The starting design is a 67-residue helical minibinder set against a luciferase domain-containing protein from Ignavibacteria.

Target: MEKNLVKLIQEKISDQLSLWDDVTIHSHRFGGIEFQLNGKEFGHIHNFGTMDILLGNKLREAIVTEGLAKPHHIFPQTGWISYYFESEADIKNALWLLRFSYLLNSLKQKTITIEQFESRIETLNVSSTIKQIVIRKGS

Starting binder: QLDEEETERFMERKFPELFRVVQAYKRTGSPELRQQAIAIAVRAYNAGEGEGESETIMLDYVEYVLQ

Backbone model:
Amino acid sequence: MEKNLVKLIQEKISDQLSLWDDVTIHSHRFGGIEFQLNGKEFGHIHNFGTMDILLGNKLREAIVTEGLAKPHHIFPQTGWISYYFESEADIKNALWLLRFSYLLNSLKQKTITIEQFESRIETLNVSSTIKQIVIRKGS
Amino acid sequence: QLDEEETERFMERKFPELFRVVQAYKRTGSPELRQQAIAIAVRAYNAGEGEGESETIMLDYVEYVLQ
């Protein structure tokens, strides 16, 4: 991946995420940028053009099986996924993955309610498999 | 943010076996040491019962060296 293209992708994605509630953008350890929700990372983009997101093993399996991302580029047997940029056209899919991670972390941090999470996750049109993993009914 | 030297001291203290393998990889470029480092890192990460700060720093460092 060309360095200028990666920098442009990082800038464009950062411009979008800066609009999201409670998101801050930071240098990633050893290079790249990372996106934090209230001080906790929910994704990072390396200067070599790979985005990494921690989803946990169940969601990693579903996301990879559905072809939305790949196993982590170094640690494929962890709950991390990797998304590879080939062009600016890939920004849309990366934003989808970042929004998915952001909503999951918002729920985990309790900055949104379960009802808000369920309403907002509908905008991502997740598969029934993913919905079953992330949405619980009845308690 | 920890700089590389601080992270290496952390790695030597908290993950000494992994640190030795990673340092040997840095010296040699050995594909076998690369794979050994990955295997140890994944086992240590998964054994940590989640996404602890120490395990996250460890994965970031190993990824940085192996990239």

Every structure and outcome here is a computational prediction, not a laboratory measurement.

The binder's third helix lays Ile38, Val42 and Tyr45 along the target's Ile74–Trp80 stretch. Its fourth helix gathers around target Phe30, pairs Asp60 with target Arg29, and points Glu63 into a cluster of target histidines. Changes are always in the binder, and each candidate is compared with the reference, the best design so far.

## Candidate 1: L59F

Binder Leu59 rests on target Phe75. Phenylalanine here is predicted to be tolerated, and the reference stays. The ring also reaches target Thr78 and Trp80, but binder Glu63 loses its Phe75 contact, perhaps offsetting the gain.

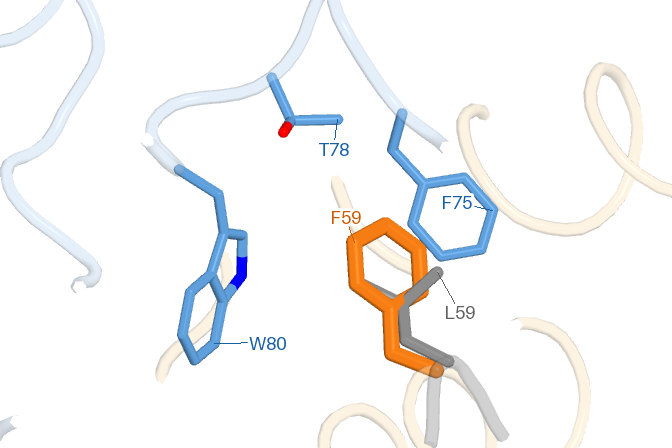
L59F, with the old side chain in gray, the new in orange, and target Phe75, Thr78 and Trp80 in blue. In every panel, a dashed line is a polar contact in that particular model; the description keeps to bonds found in a majority of the models.

## Candidate 2: L59F+D60T+Q67N

Besides Leu59, this replaces binder Asp60, salt-bridged to target Arg29, and Gln67, which touches target Phe48. The set is predicted to impair binding. Thr60 and Asn67 keep their neighbors, but the salt bridge disappears. Since L59F alone is tolerated, that loss is a plausible cause, though not an isolated one.

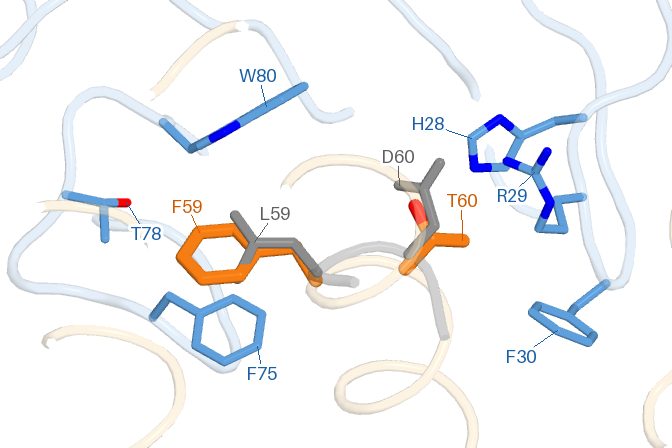
D60T and L59F with target Arg29, Phe30, Phe75 and Trp80.

## Candidate 3: T7R+E63F+Y64M

Binder Thr7 and Tyr64 lie against target Phe30, while Glu63 hydrogen-bonds to target His46, His72 and His73. The combination is predicted to be damaging. Met64 stays on Phe30, Arg7 finds no stable partner, and Phe63 fits among the histidines without those bonds. Broader nonpolar contact may be a poor substitute for them.

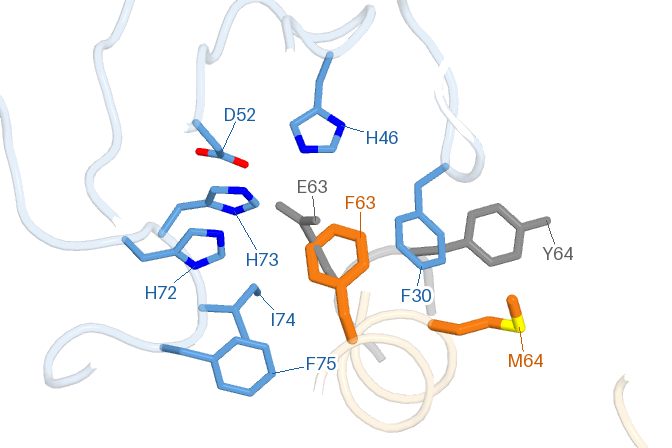
E63F and Y64M with target Phe30, His46, His72 and His73.

## Candidate 4: Y45I

Binder Tyr45 sits on target Thr78 and Trp80, hydrogen-bonding to the latter. Isoleucine is predicted to improve binding, and Y45I enters the reference. Ile45 gives up Trp80 and contacts target Phe75 and Thr78, while binder Ala41 gains Phe75 and Leu59 gains Trp80. The smaller, branched side chain probably lets both helices settle closer.

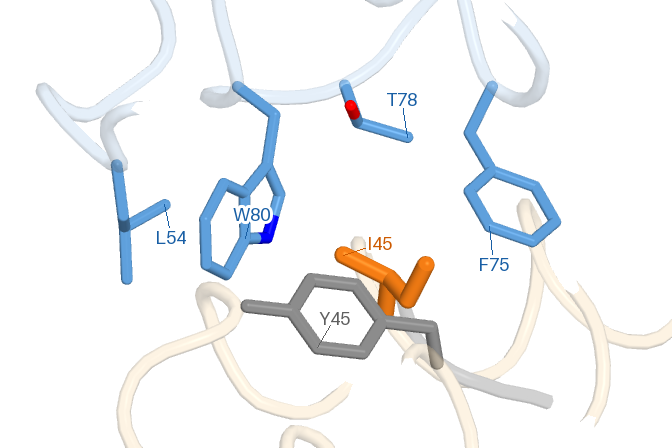
Y45I with target Leu54, Phe75, Thr78 and Trp80.

## Candidate 5: Y61E+V62N+E63R

Binder Tyr61, Val62 and Glu63 meet the target's Phe30, Phe75 and histidine cluster, respectively. These changes are predicted to be severely damaging. Glu61 retains Phe30, but Asn62 only grazes Phe75, and Arg63 makes none of the histidine hydrogen bonds. Lost polar pairing and weaker hydrophobic packing may both contribute.

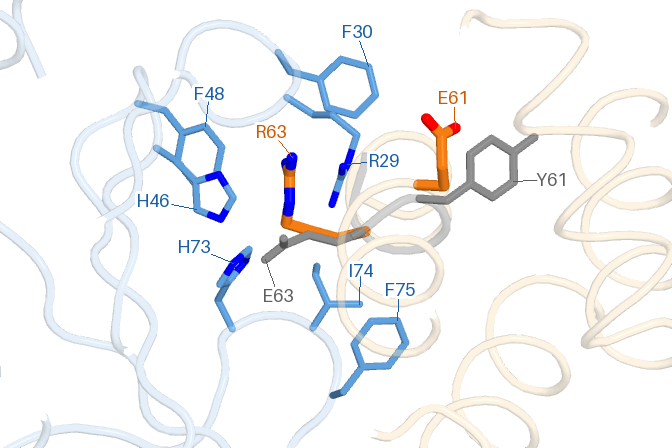
E63R and Y61E with target Phe30, His46, Phe48 and His73.

## Candidate 6: A41W

Binder Ala41 tucks against target Phe75. Tryptophan is predicted to impair binding sharply. It covers target Phe75 and Thr78, but binder Val42 loses both and Ile45 loses Phe75. The bulky ring seems to wedge its neighbors off the loop.

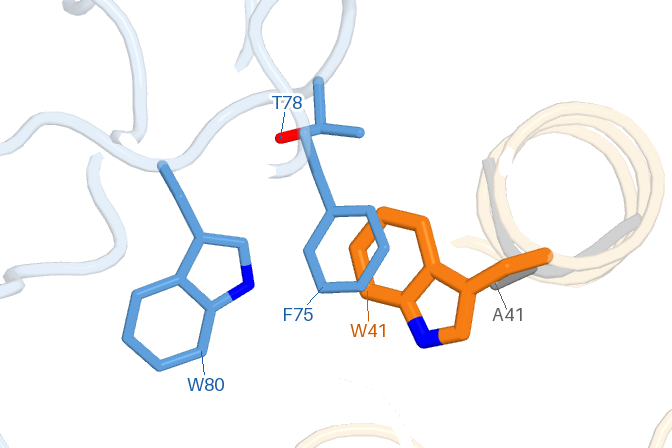
A41W with target Phe75, Thr78 and Trp80.

## Candidate 7: I38F

Binder Ile38 leans on target Ile74. The change is predicted to be highly damaging. Phe38 moves onto target Phe75, which binder Glu63 no longer touches, and Val42 leaves target Thr78. The rigid ring may crowd the loop, although these modest shifts hardly explain so large an effect.

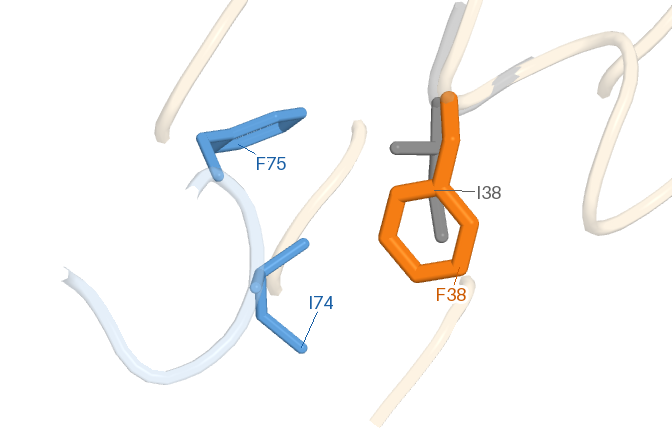
I38F with target Ile74 and Phe75.

## Candidate 8: D60E+E63K+L66E

Binder Asp60 pairs with target Arg29, Glu63 engages the histidines, and Leu66 brushes target Ile74. Together the changes are predicted to impair binding severely. The binder cannot be placed reliably, so its new contacts are unknown. Charge reversal at position 63 is one suspect, since lysine's side chain cannot accept hydrogen bonds as glutamate does.

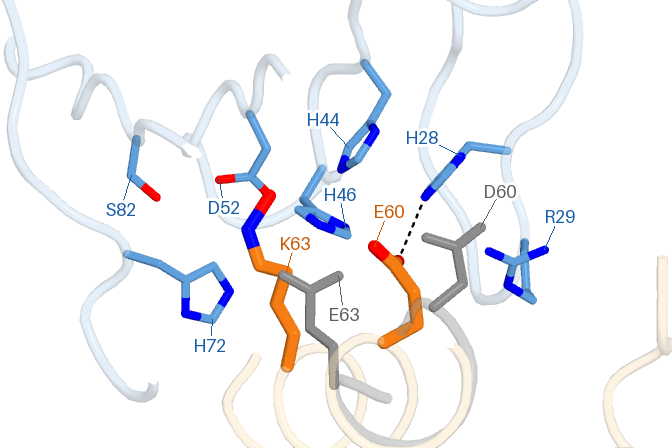
E63K and D60E with target Arg29, His46, Asp52 and His72.

## Candidate 9: L2Q+T7L+Y64H

Binder Leu2 skims target Arg29, and Thr7 and Tyr64 flank target Phe30. The set is predicted to be tolerated and is not carried forward. Leu7 and His64 both keep Phe30, suggesting some latitude there, while Gln2 has no lasting contact. Losses elsewhere, including binder Glu63's bond to target His72, carry no evident net cost.

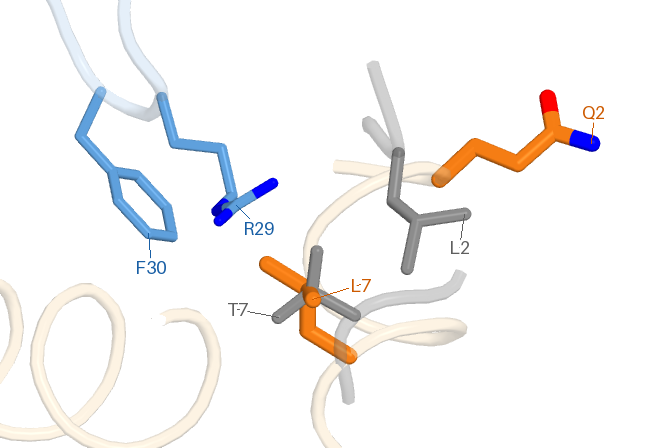
T7L and L2Q with target Arg29 and Phe30.

## Candidate 10: T56R

Binder Thr56 scarcely reaches target Arg29. Arginine is predicted to be advantageous, and T56R joins the reference. Arg56 forms a salt bridge with target Glu41 and lies against target Trp80, while binder Glu53 now pairs with Arg29. Its length and positive charge likely open up partners that threonine cannot reach.

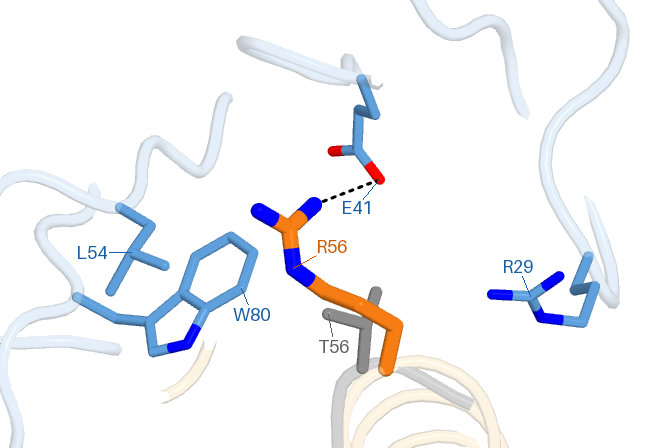
T56R with target Arg29, Glu41 and Trp80.

## Candidate 11: I40L+V42T+L59F

Binder Ile40 has no consistent target contact, Val42 meets target Phe75, Gln77 and Thr78, and Leu59 spans target Phe75 and Trp80. The combination is predicted to improve binding, and all three changes pass into the reference.

Leu40 remains uninvolved, Thr42 keeps Gln77 and Thr78, and Phe59 adds target His72 to its aromatic neighbors. Binder Glu51 also gains a salt bridge to target Lys40. L59F alone is neutral in the starting design, so any benefit from it presumably depends on the other changes made since.

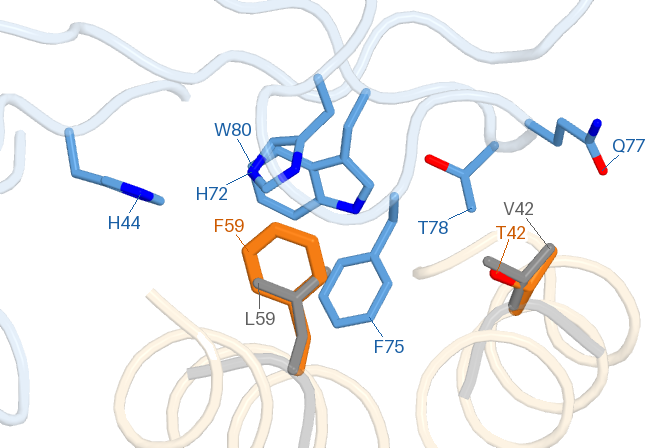
L59F and V42T with target His72, Phe75, Gln77, Thr78 and Trp80.

## Candidate 12: I38L

Binder Ile38 now makes only glancing contact with target Ile74 and Phe75. Leucine is predicted to be tolerated, leaving the reference unchanged. It sits more fully on both without a clear gain. This site appears to accept an aliphatic chain more readily than the earlier ring.

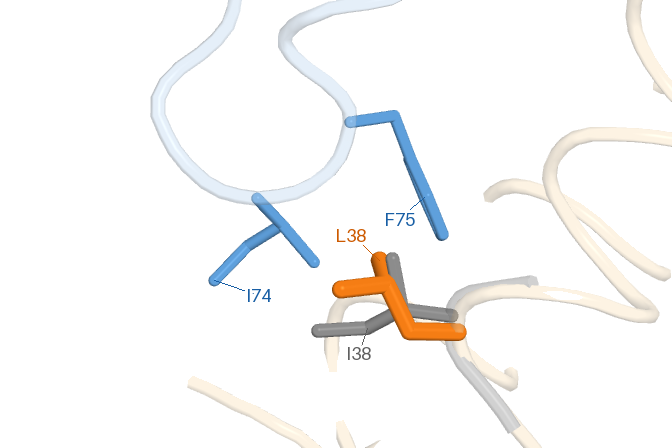
I38L with target Ile74 and Phe75.

## Candidate 13: E4L

Binder Glu4 lies beside target Phe30. The change is predicted to be neutral and is not kept. Leu4 makes the same contact, which suggests that charge matters little here.

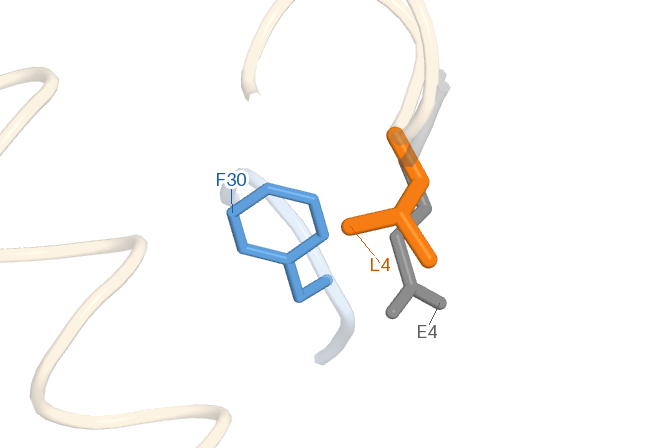
E4L with target Phe30.

## Candidate 14: T42V

Binder Thr42 contacts target Gln77 and Thr78. Restoring valine is predicted to impair binding. Val42 keeps Thr78 but trades Gln77 for target Phe75. This reversal isolates a contribution from threonine in the current reference. The two residues are similar in size, so the hydroxyl probably suits this polar part of the loop.

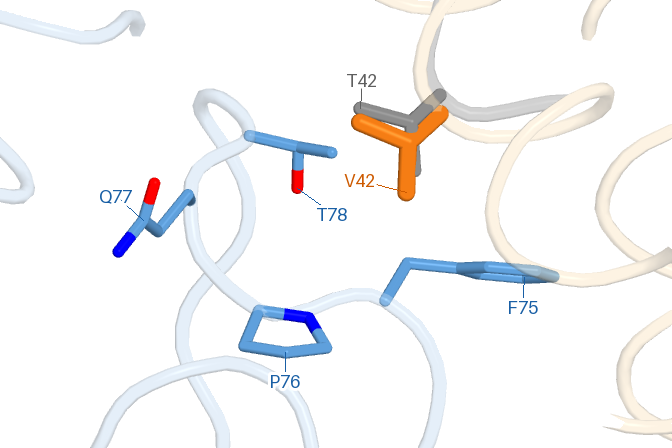
T42V with target Phe75, Gln77 and Thr78.

## Candidate 15: D60F

Binder Asp60 touches target Phe30 and pairs with target Arg29, though it sits near the like-charged target Glu41. Phenylalanine is predicted to be damaging. It turns to target His28, His44 and Trp80, and Arg29 loses its salt bridges to both binder positions 60 and 53. The new packing apparently cannot repay that loss.

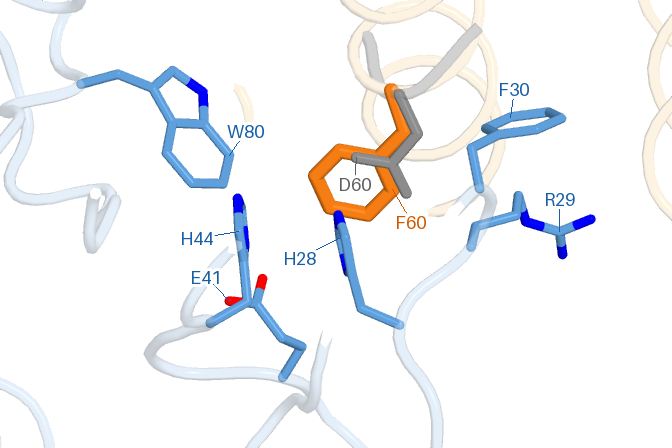
D60F with target His28, Arg29, His44 and Trp80.

## Candidate 16: T42I+N46L+E63L

Binder Thr42 rests on target Gln77 and Thr78, Asn46 hydrogen-bonds to target Asn57 and the Gln77 backbone, and Glu63 bonds to the histidines. Making all three nonpolar is predicted to be severely damaging. Ile42 shifts toward target Phe75, Leu46 hardly meets its former partners, and Leu63 stays among the histidines without bonding. The lost hydrogen bonds are the likely cause, but no single change can be blamed.

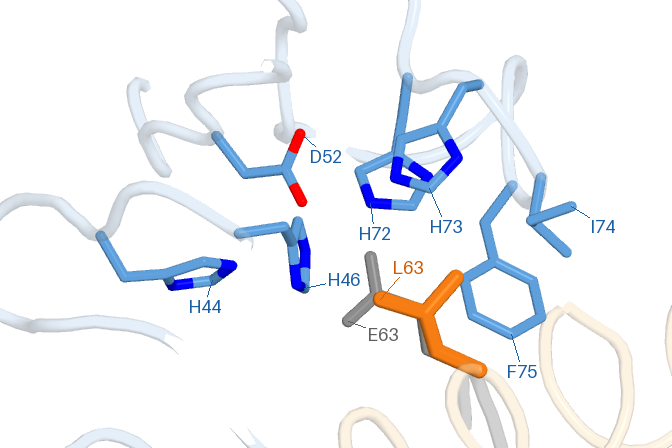
E63L with target His46, Asp52, His72 and His73.

## Candidate 17: L66D

Binder Leu66 nestles against target Ile74. Aspartate is predicted to impair binding. It remains on Ile74, while binder Glu4 leaves target Phe30 and Glu63 sits less snugly on target His72. Holding a charge against a hydrophobic side chain is probably unfavorable.

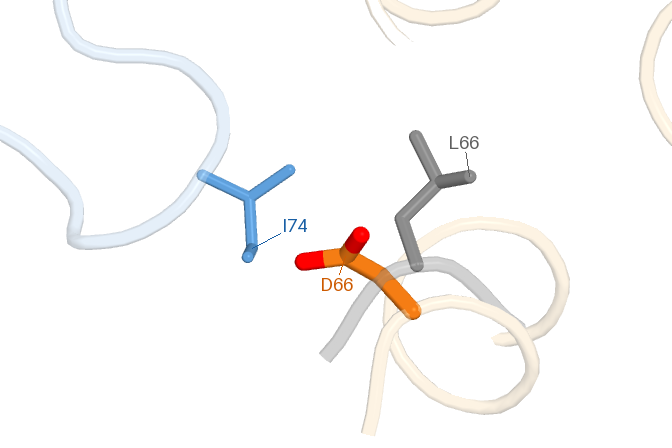
L66D with target Ile74.

## Candidate 18: E51Q

Binder Glu51 forms salt bridges with target Lys40 and Lys108. Glutamine is predicted to be tolerated, and the reference stands. Gln51 only skims the lysines, so these bridges seem to add little, perhaps because water competes for them.

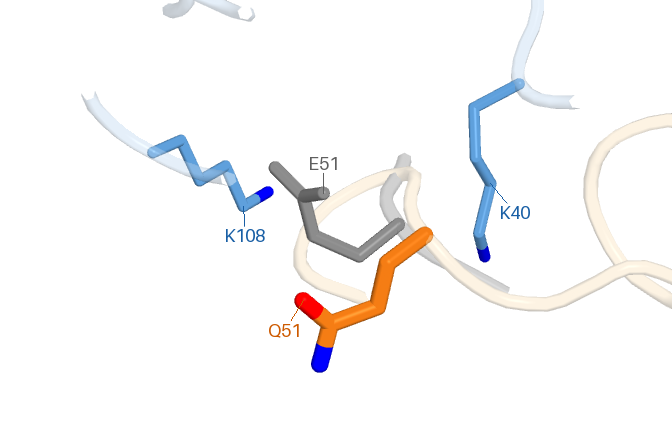
E51Q with target Lys40 and Lys108.

## The resulting design

The best design carries I40L+V42T+Y45I+T56R+L59F. It is predicted to bind far better than the start, with a confidently modelled interface.

Final binder: QLDEEETERFMERKFPELFRVVQAYKRTGSPELRQQAIALATRAINAGEGEGESERIMFDYVEYVLQ

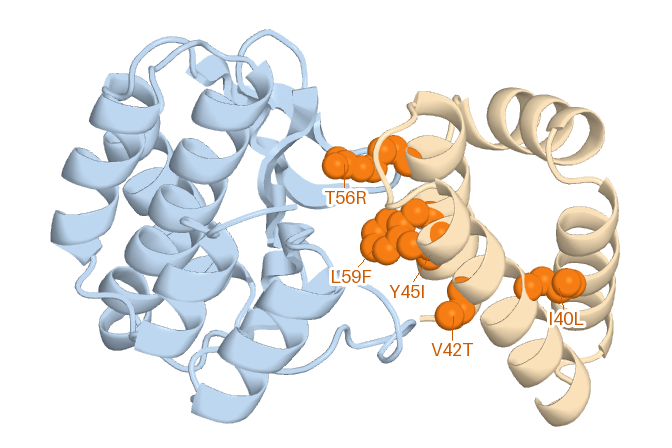
The final complex, with the target in pale blue, the binder in pale orange, and side chains that differ from the start as orange spheres.

## What the target wants

Along the target's Ile74–Trp80 stretch, the predictions favor compact side chains on the binder's third helix: isoleucine or leucine at 38, alanine at 41, threonine at 42 and isoleucine at 45. On the fourth helix, Phe59 fits among the target's aromatic rings, though its own benefit is not isolated, and Leu66 suits target Ile74.

They also favor matched charges, with binder Arg56 facing target Glu41 and binder Asp60 facing target Arg29. Binder Glu63 looks worth keeping for the histidine cluster: every candidate replacing it fares worse, although each carries other changes too. Binder positions 4, 7 and 64 around target Phe30 appear more permissive, as does 51.

The predictions argue against large rings at binder positions 38 and 41, a negative charge at 66, and trading the polar contacts at 60 or 63 for hydrophobic bulk.